# Mutating a nanobody against Protein yippee-like

The nanobody covers a surface of Protein yippee-like built from loops, short helical stretches and parts of strands, mixing hydrophobic, polar and charged residues.

Target: TPIIYLPRSHRTYSCVHCRAHLARHEELISKSFQGSHGRAYLFNSVVNVGCGPAEQRLLLTGLHSVADIFCQSCKTTLGWKYEQAFESSQKYKEGKFIIEMSHMVKENGWD

Starting nanobody: EVQLVESGGGLVQAGGSLRLSCVASGILLKPGLYAWYRQPPGNERDWVATIIEGSPDYADSVKGRFTVSRDNAKNTLYLQMNSLEPEDTATYYCWDGLRNIWGQGTLVTVSS

Structure prediction before any mutation:
């Protein structure tokens, strides 16, 4: 399972525990999401994450099928991937990723 | 068939204002996920603002100066940019996040 390295010149979010790269800032969609334990960022795509099984969860915005995601390198919990939204107004989330702010640090390119 | 077309870019002095438009054709703008990104010369694309179901969210560098909005009657997404700074110089792109469709971009140049 190879670890992907993002360009150093690009603003990057990394795993707080092991510093594996998780996402480029250009993939950020929104800072105004809520995770299990605090604020979360919605990303269009991520790297170096593993997905657990999809499960139905009733969120404040309705029923969703989500898969928990974890750092592929160190296995720490990160957030979840939206697999399916059952409300039409929420389908924009499908295929997108939530990473909780507490699980990532800014690294490379933020100067 | 389906296109997003940005307009409204140009040369403006620092402190000035511009309003960018993103007109959709081939589809109607519906509730969903739309965003503006920008690419400064020689740099990576940078997130600017997102509007989800009418709720906006902004990058820290533009909050308070930029406003994103959607006008469904005109099938248009807007970015109002006030108090422009030279650091805002970039090509601005609109994005339909549901369909993963990008516009071609409109250049904004802010001179000091």
């Amino acid at each position: 399972t190879p670890i992907i390295y993002l360009p150093r010149s690009h603003r990057t979010y990394s795993c707080v525990h092991c510093r594996a790269h998780l996402a480029r800032h250009e993939e950020l969609i929104s800072k105004s999401f809520q995770g299990s334990h605090g604020r979360a960022y919605l990303f269009n795509s991520v790297v170096n994450v593993g997905c657990g099984p999809a499960e139905q969860r009733l969120l404040l915005t309705g029923l969703h099928s989500v898969a928990d995601i974890f750092c592929q390198s160190c296995k720490t919990t990160l957030g979840w991937k939206y697999e399916q939204a059952f409300e039409s107004s929420q389908k924009y989330k499908e295929g997108k990723f939530i990473i909780e702010m507490s699980h990532m640090v800014k690294e490379n390119g933020w100067d | 068939e389906v296109q997003l077309v940005e307009s409204g870019g140009g040369l403006v002095q620092a402190g000035g204002s511009l309003r960018l438009s993103c007109v959709a054709s081939g589809i109607l703008l519906k509730p969903g996920l739309y965003a503006w990104y920008r690419q400064p010369p020689g740099n990576e694309r940078d997130w600017v603002a997102t509007i989800i179901e009418g709720s906006p969210d902004y990058a820290d560098s533009v909050k308070g100066r930029f406003t994103v909005s959607r006008d469904n009657a005109k099938n248009t997404l807007y970015l109002q940019m006030n108090s422009l700074e030279p650091e805002d110089t970039a090509t601005y792109y609109c994005w339909d996040g549901l369909r993963n469709i990008w516009g071609q971009g409109t250049l904004v140049t802010v001179s000091s």

All structures and binding changes here come from computer prediction, not laboratory measurement. Numbering runs sequentially along each chain rather than by an antibody scheme. Mutations are always in the binder, and each variant is built from and compared with the running best, which changes only when a variant ranks higher.

## Threonine 50 to serine, leucine 98 to valine

Q: Thr50 in CDR2 rests against target Ile29 and hydrogen-bonds to its backbone, while Leu98 in CDR3 grazes target Lys91 and Tyr92. What does trimming both do?

A: The variant is predicted to bind better and becomes the running best. Ser50 keeps the hydrogen bond, and binder Val98 and Glu53 now pack against target Tyr92. Smaller side chains may let the surfaces settle together, though either mutation could be responsible.

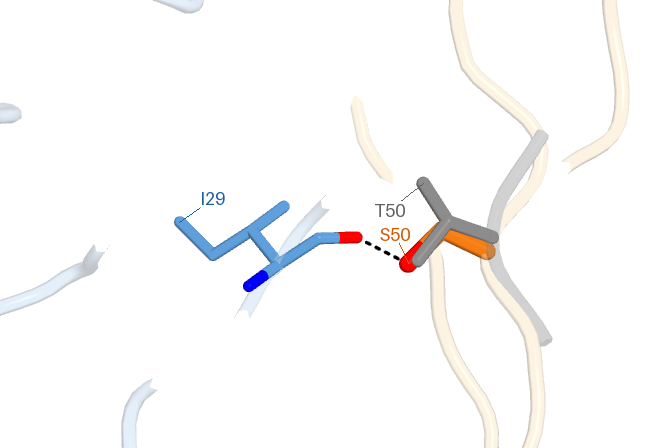
Threonine 50 to serine beside target Ile29, with the old side chain gray, the new one orange and target residues blue. Only one of the repeated predictions is pictured each time, with dashes for its possible hydrogen bonds; some don't hold up in repeat predictions, and the text doesn't count them.

## Isoleucine 52 to threonine

Q: Ile52 in CDR2 lies against target Tyr92. How does a smaller, polar residue fare?

A: It is predicted to weaken binding greatly, and no reliable pose emerges. The aromatic ring probably needs a sizeable hydrophobic partner here.

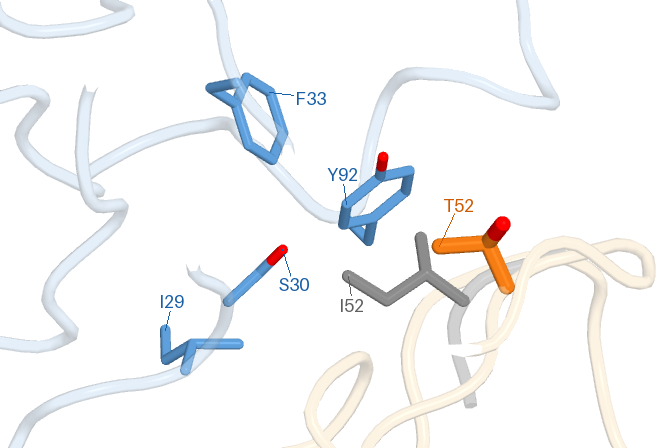
Isoleucine 52 to threonine, with target Ile29, Ser30, Phe33 and Tyr92.

## Glycine 32 to alanine, isoleucine 52 to valine

Q: Gly32 in CDR1 brushes target Tyr92, where Ile52 packs. What if the first gains a carbon and the second loses one?

A: This variant ranks far lower. Both new residues contact Tyr92 much as before, so the contacts do not explain the drop.

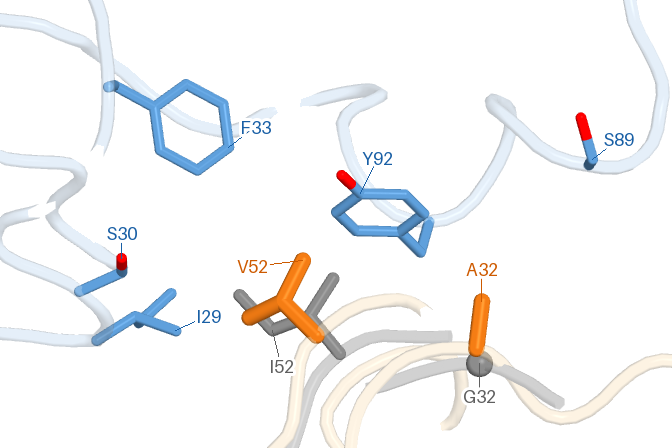
Glycine 32 to alanine and isoleucine 52 to valine, near target Phe33, Ser89 and Tyr92.

## Serine 50 to methionine, glutamate 53 to phenylalanine

Q: Ser50 bonds to the backbone of target Ile29, and Glu53 leans on target Ser89 and Tyr92. What happens when both turn hydrophobic?

A: The pair is expected to reduce affinity sharply, leaving the binder's placement uncertain. Methionine lacks serine's hydrogen-bonding hydroxyl, which may contribute.

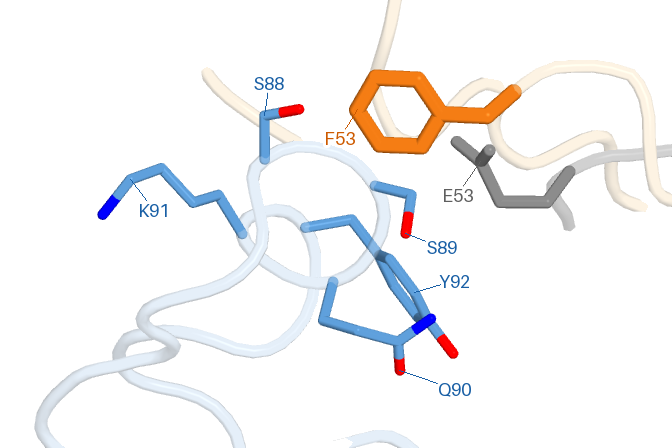
Glutamate 53 to phenylalanine, with target Ser88 through Tyr92.

## Serine 50 to phenylalanine, tyrosine 58 to tryptophan

Q: Ser50 hydrogen-bonds to target Ile29, and Tyr58 bonds through its own backbone to target Lys31. How do bulkier side chains compare?

A: The variant is predicted to bind far worse, with no dependable complex. A ring at position 50 may crowd the target loop.

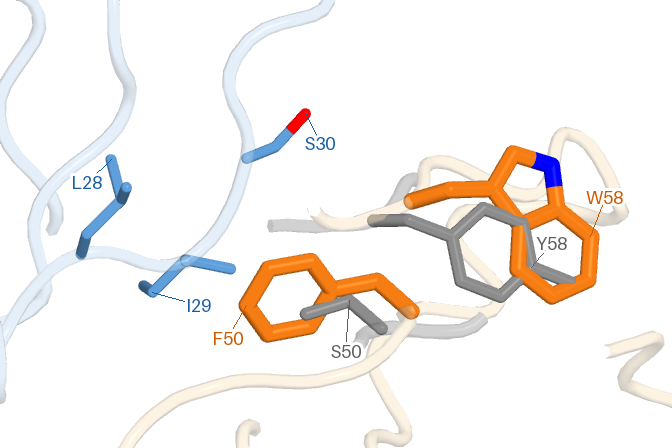
Serine 50 to phenylalanine and tyrosine 58 to tryptophan, near target Leu28, Ile29 and Ser30.

## Aspartate 57 to alanine, tyrosine 58 to valine

Q: Asp57 hydrogen-bonds to target Ser30 and Ser32 and to the backbone of Lys31 and Ser32. Tyr58's backbone also bonds to Lys31. What do small nonpolar replacements do?

A: They are predicted to weaken binding severely. The pose is unresolved, but alanine cannot reproduce the carboxylate's hydrogen bonds, a plausible cost that is not separated from valine's effect.

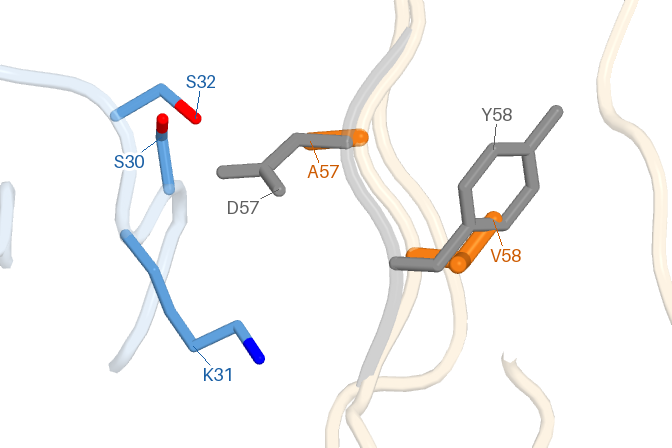
Aspartate 57 to alanine and tyrosine 58 to valine, laid onto the earlier pose beside target Ser30, Lys31 and Ser32.

## Glutamate 53 to histidine, tryptophan 95 to leucine

Q: Glu53 meets target Ser89 and Tyr92, while Trp95 in CDR3 covers target Ile29 and Asn44. How does this pair rank?

A: It ranks much lower, and its contacts cannot be trusted. Leucine may leave a gap where the broad indole ring sits, though histidine could also matter.

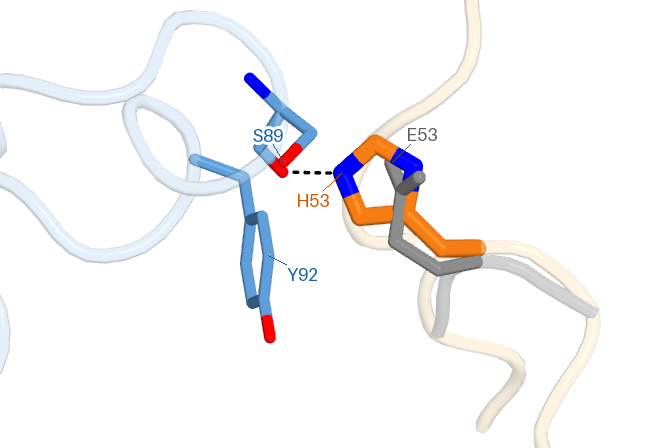
Glutamate 53 to histidine, with target Ser89 and Tyr92.

## Serine 50 to tryptophan, tryptophan 95 to phenylalanine

Q: Ser50 and Trp95 both engage target Ile29. What if one grows while the other shrinks?

A: The change is expected to reduce affinity greatly, and no clear binding mode appears. Crowding at position 50 and lost packing at 95 are both possible.

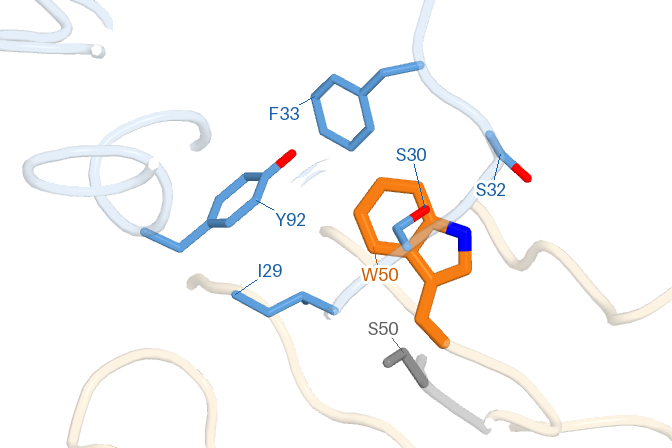
Serine 50 to tryptophan, with target Ile29, Ser30, Ser32, Phe33 and Tyr92.

## Isoleucine 52 to valine, tyrosine 58 to histidine

Q: Ile52 presses on target Tyr92, and Tyr58's backbone bonds to target Lys31. What comes of making both smaller?

A: The nanobody is predicted to bind much worse. Both contacts persist, leaving the result unexplained, although valine's presence in another poor variant suggests it is too short.

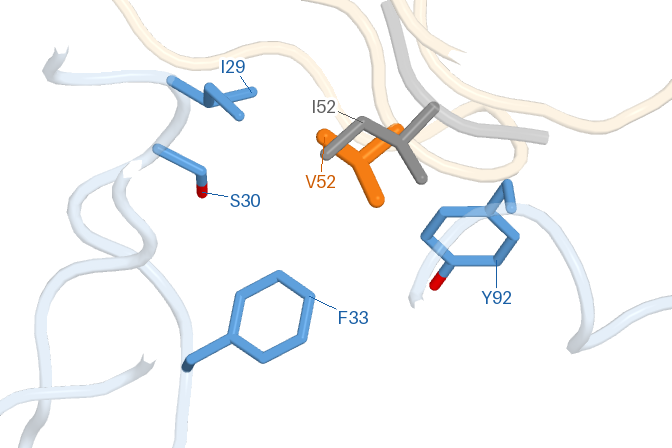
Isoleucine 52 to valine, with target Ile29, Ser30, Phe33 and Tyr92.

## Leucine 33 to serine, alanine 59 to phenylalanine

Q: Leu33 in CDR1 bridges target Ile29 and Tyr92, whereas Ala59 only skims target Lys31. What follows from moving hydrophobic bulk between them?

A: The variant ranks far lower and has no convincing pose. Losing leucine's bridge is a likely cause, though the added ring may also interfere.

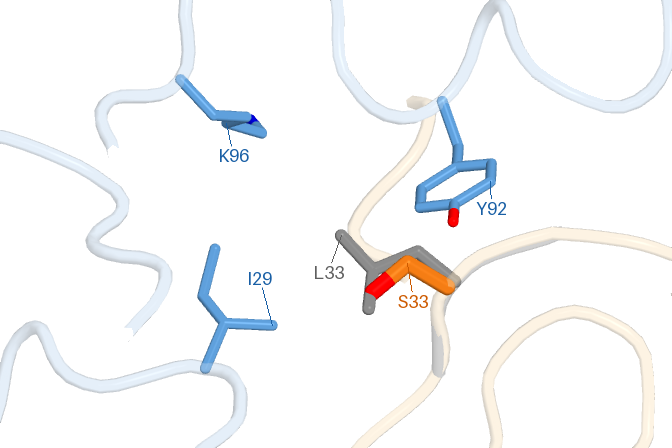
Leucine 33 to serine, laid onto the earlier pose beside target Ile29, Tyr92 and Lys96.

## Serine 50 to proline, tyrosine 58 to lysine

Q: Ser50 and Tyr58 hydrogen-bond to target Ile29 and Lys31, respectively. What do a rigid ring and a positive charge bring?

A: Together they are predicted to weaken binding markedly, with the interface left uncertain. Proline removes the hydroxyl and may distort the binder's backbone.

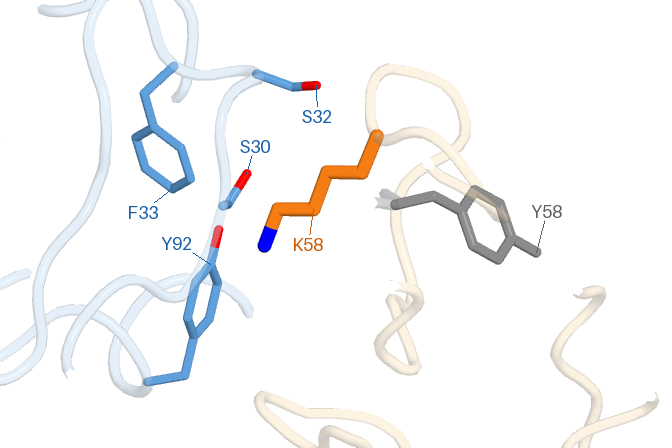
Tyrosine 58 to lysine, laid onto the earlier pose beside target Ser30, Ser32, Phe33 and Tyr92.

## Serine 50 to leucine, glutamate 53 to aspartate

Q: Ser50 bonds to target Ile29, and Glu53 reaches target Ser89 and Tyr92. How about lengthening the first and shortening the second?

A: This variant is predicted to bind far worse and cannot be placed reliably. Position 50 seems to prefer a small hydroxyl-bearing residue, although it is never mutated alone.

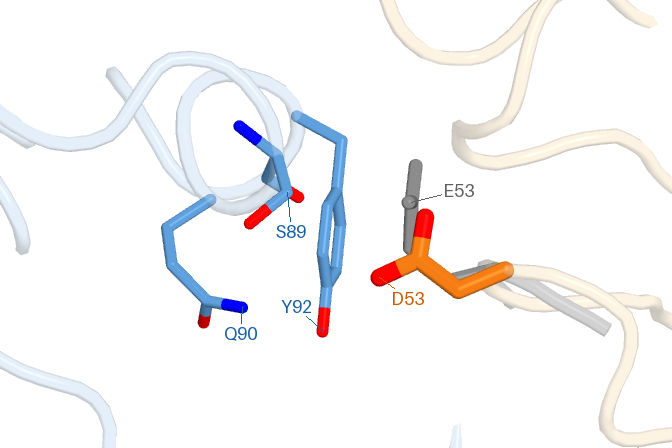
Glutamate 53 to aspartate, with target Ser89, Gln90 and Tyr92.

## Alanine 59 to aspartate

Q: Ala59 sits just within reach of target Lys31. What does a negative charge do there?

A: Predicted binding is essentially unchanged, so the mutation is not kept. Asp59 only grazes target His25 and Lys31, and binder Asp46 loses its hydrogen bond to His25. The position appears too peripheral for the charge to help.

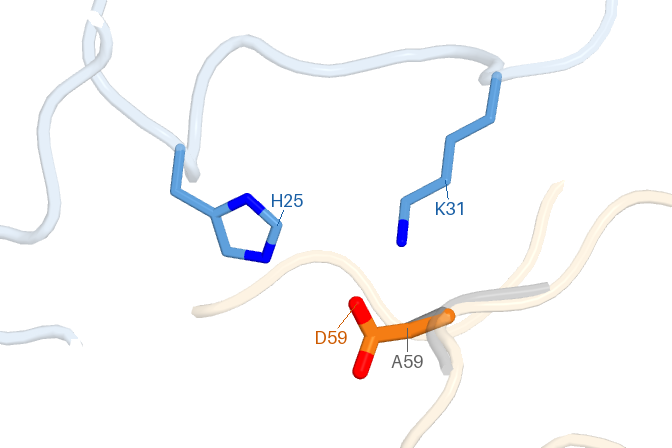
Alanine 59 to aspartate, with target His25 and Lys31.

## Leucine 29 to serine, alanine 59 to glycine

Q: Binder Leu29 in CDR1 has no lasting target contact, and Ala59 hardly meets target Lys31. What does paring them down do?

A: It is expected to enhance affinity, and both mutations join the running best. Neither new residue steadily touches the target. Elsewhere, binder Pro31 gains packing against target Ser88 and Ser89, and binder Asp46 against target Arg11, while binder Glu53 loses its packing on target Tyr92. The benefit is probably indirect, perhaps through a shift in the loops.

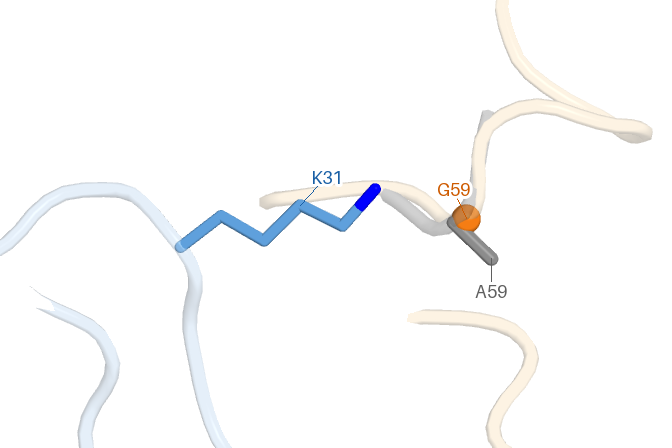
Alanine 59 to glycine, with target Lys31.

## Isoleucine 52 to leucine

Q: Ile52 rests on target Tyr92. What happens with the same atoms, branched differently?

A: The mutation is predicted to strengthen binding and is carried forward. Leu52 reaches target Ser30 and Phe33 as well as Tyr92. Binder Pro31, Trp47 and Ser50 gain packing on target Lys91, Ser30 and Ile29, respectively, while binder Asp57 stops packing on target Lys31. Branching farther from the backbone probably fills this aromatic patch better.

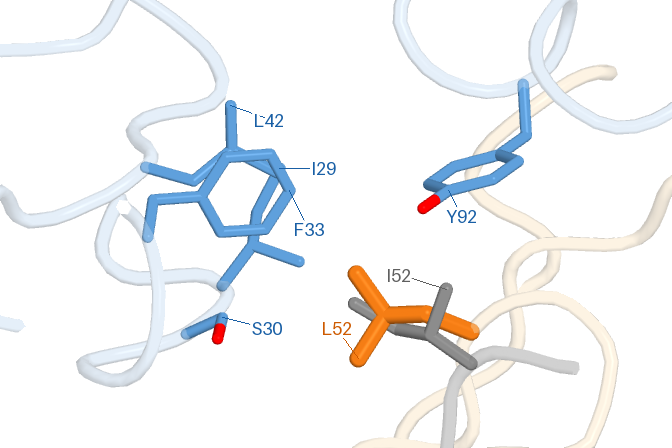
Isoleucine 52 to leucine, with target Ile29, Ser30, Phe33, Leu42 and Tyr92.

## Glycine 32 to glutamate, leucine 33 to tyrosine

Q: Gly32 lightly touches target Tyr92, and Leu33 nestles against target Ile29 and Tyr92. How do larger, more polar residues fare?

A: They rank far lower, with no credible pose. Added bulk or charge may be hard to accommodate in this hydrophobic region.

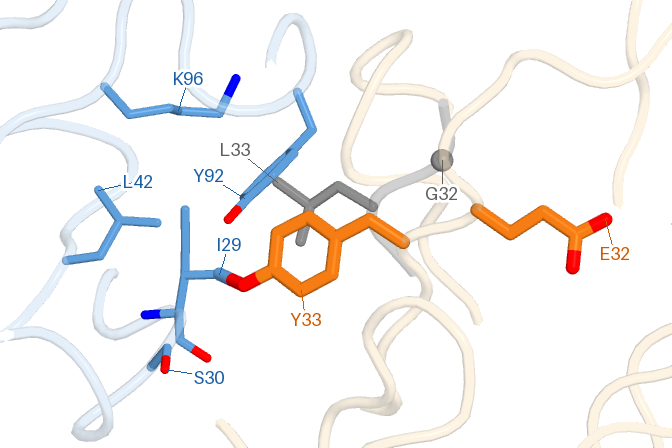
Glycine 32 to glutamate and leucine 33 to tyrosine, near target Ile29, Leu42, Tyr92 and Lys96.

## Leucine 52 to glycine, glycine 97 to alanine

Q: Leu52 contacts target Ser30, Phe33 and Tyr92, and Gly97's backbone bonds to target Lys96. What if one loses its side chain and the other gains a methyl?

A: The pair is expected to reduce affinity steeply, and no settled arrangement emerges. Glycine probably leaves the aromatic patch uncovered, while alanine's share is unknown.

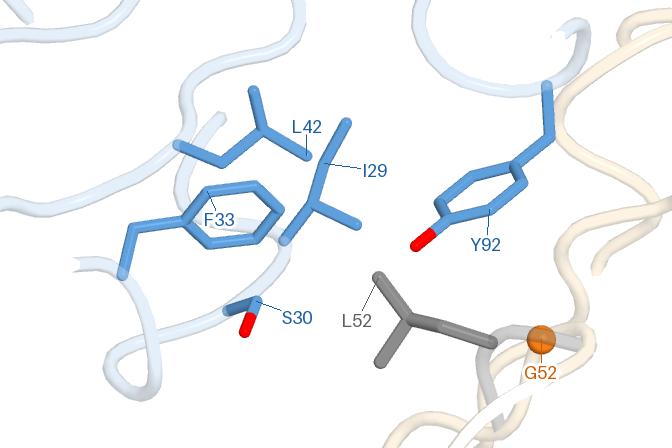
Leucine 52 to glycine, with target Ile29, Ser30, Phe33, Leu42 and Tyr92.

## The resulting design

The overall best combines leucine 29 to serine, threonine 50 to serine, isoleucine 52 to leucine, alanine 59 to glycine and leucine 98 to valine. It is predicted to bind far better than the starting nanobody, with a confidently modelled interface.

Final nanobody: EVQLVESGGGLVQAGGSLRLSCVASGILSKPGLYAWYRQPPGNERDWVASILEGSPDYGDSVKGRFTVSRDNAKNTLYLQMNSLEPEDTATYYCWDGVRNIWGQGTLVTVSS

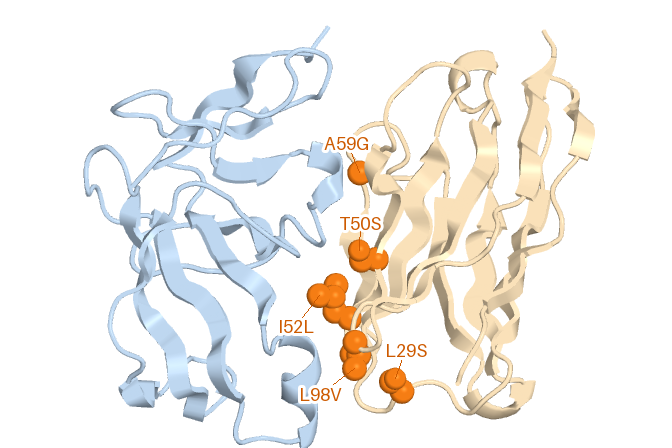
The final complex, with the target pale blue, the binder pale orange and mutated side chains as orange spheres.

## What this target wants from a binder

The predictions favor closely fitted hydrophobic cover for target Ile29, Phe33 and Tyr92, supplied by binder Pro31, Leu33, Trp47, Leu52, Trp95 and Val98. The evidence is clearest at position 52, where single mutations rank leucine above isoleucine and threonine far below it.

Along the target loop from Ile29 to Ser32, they favor compact hydrogen-bonding partners, binder Ser50 and Asp57, though this rests on paired mutations. Charged framework residues, untested here, add modelled salt bridges: binder Glu44 and Asp46 to target Arg11, binder Arg45 to target Glu26, and binder Asp60 to target Lys31. Binder position 59 accepts alanine, aspartate or glycine.

The predictions argue against shrinking binder position 52. Less directly, they disfavor bulk or proline at 50, polar replacements for Leu33, and giving up Asp57 or Trp95.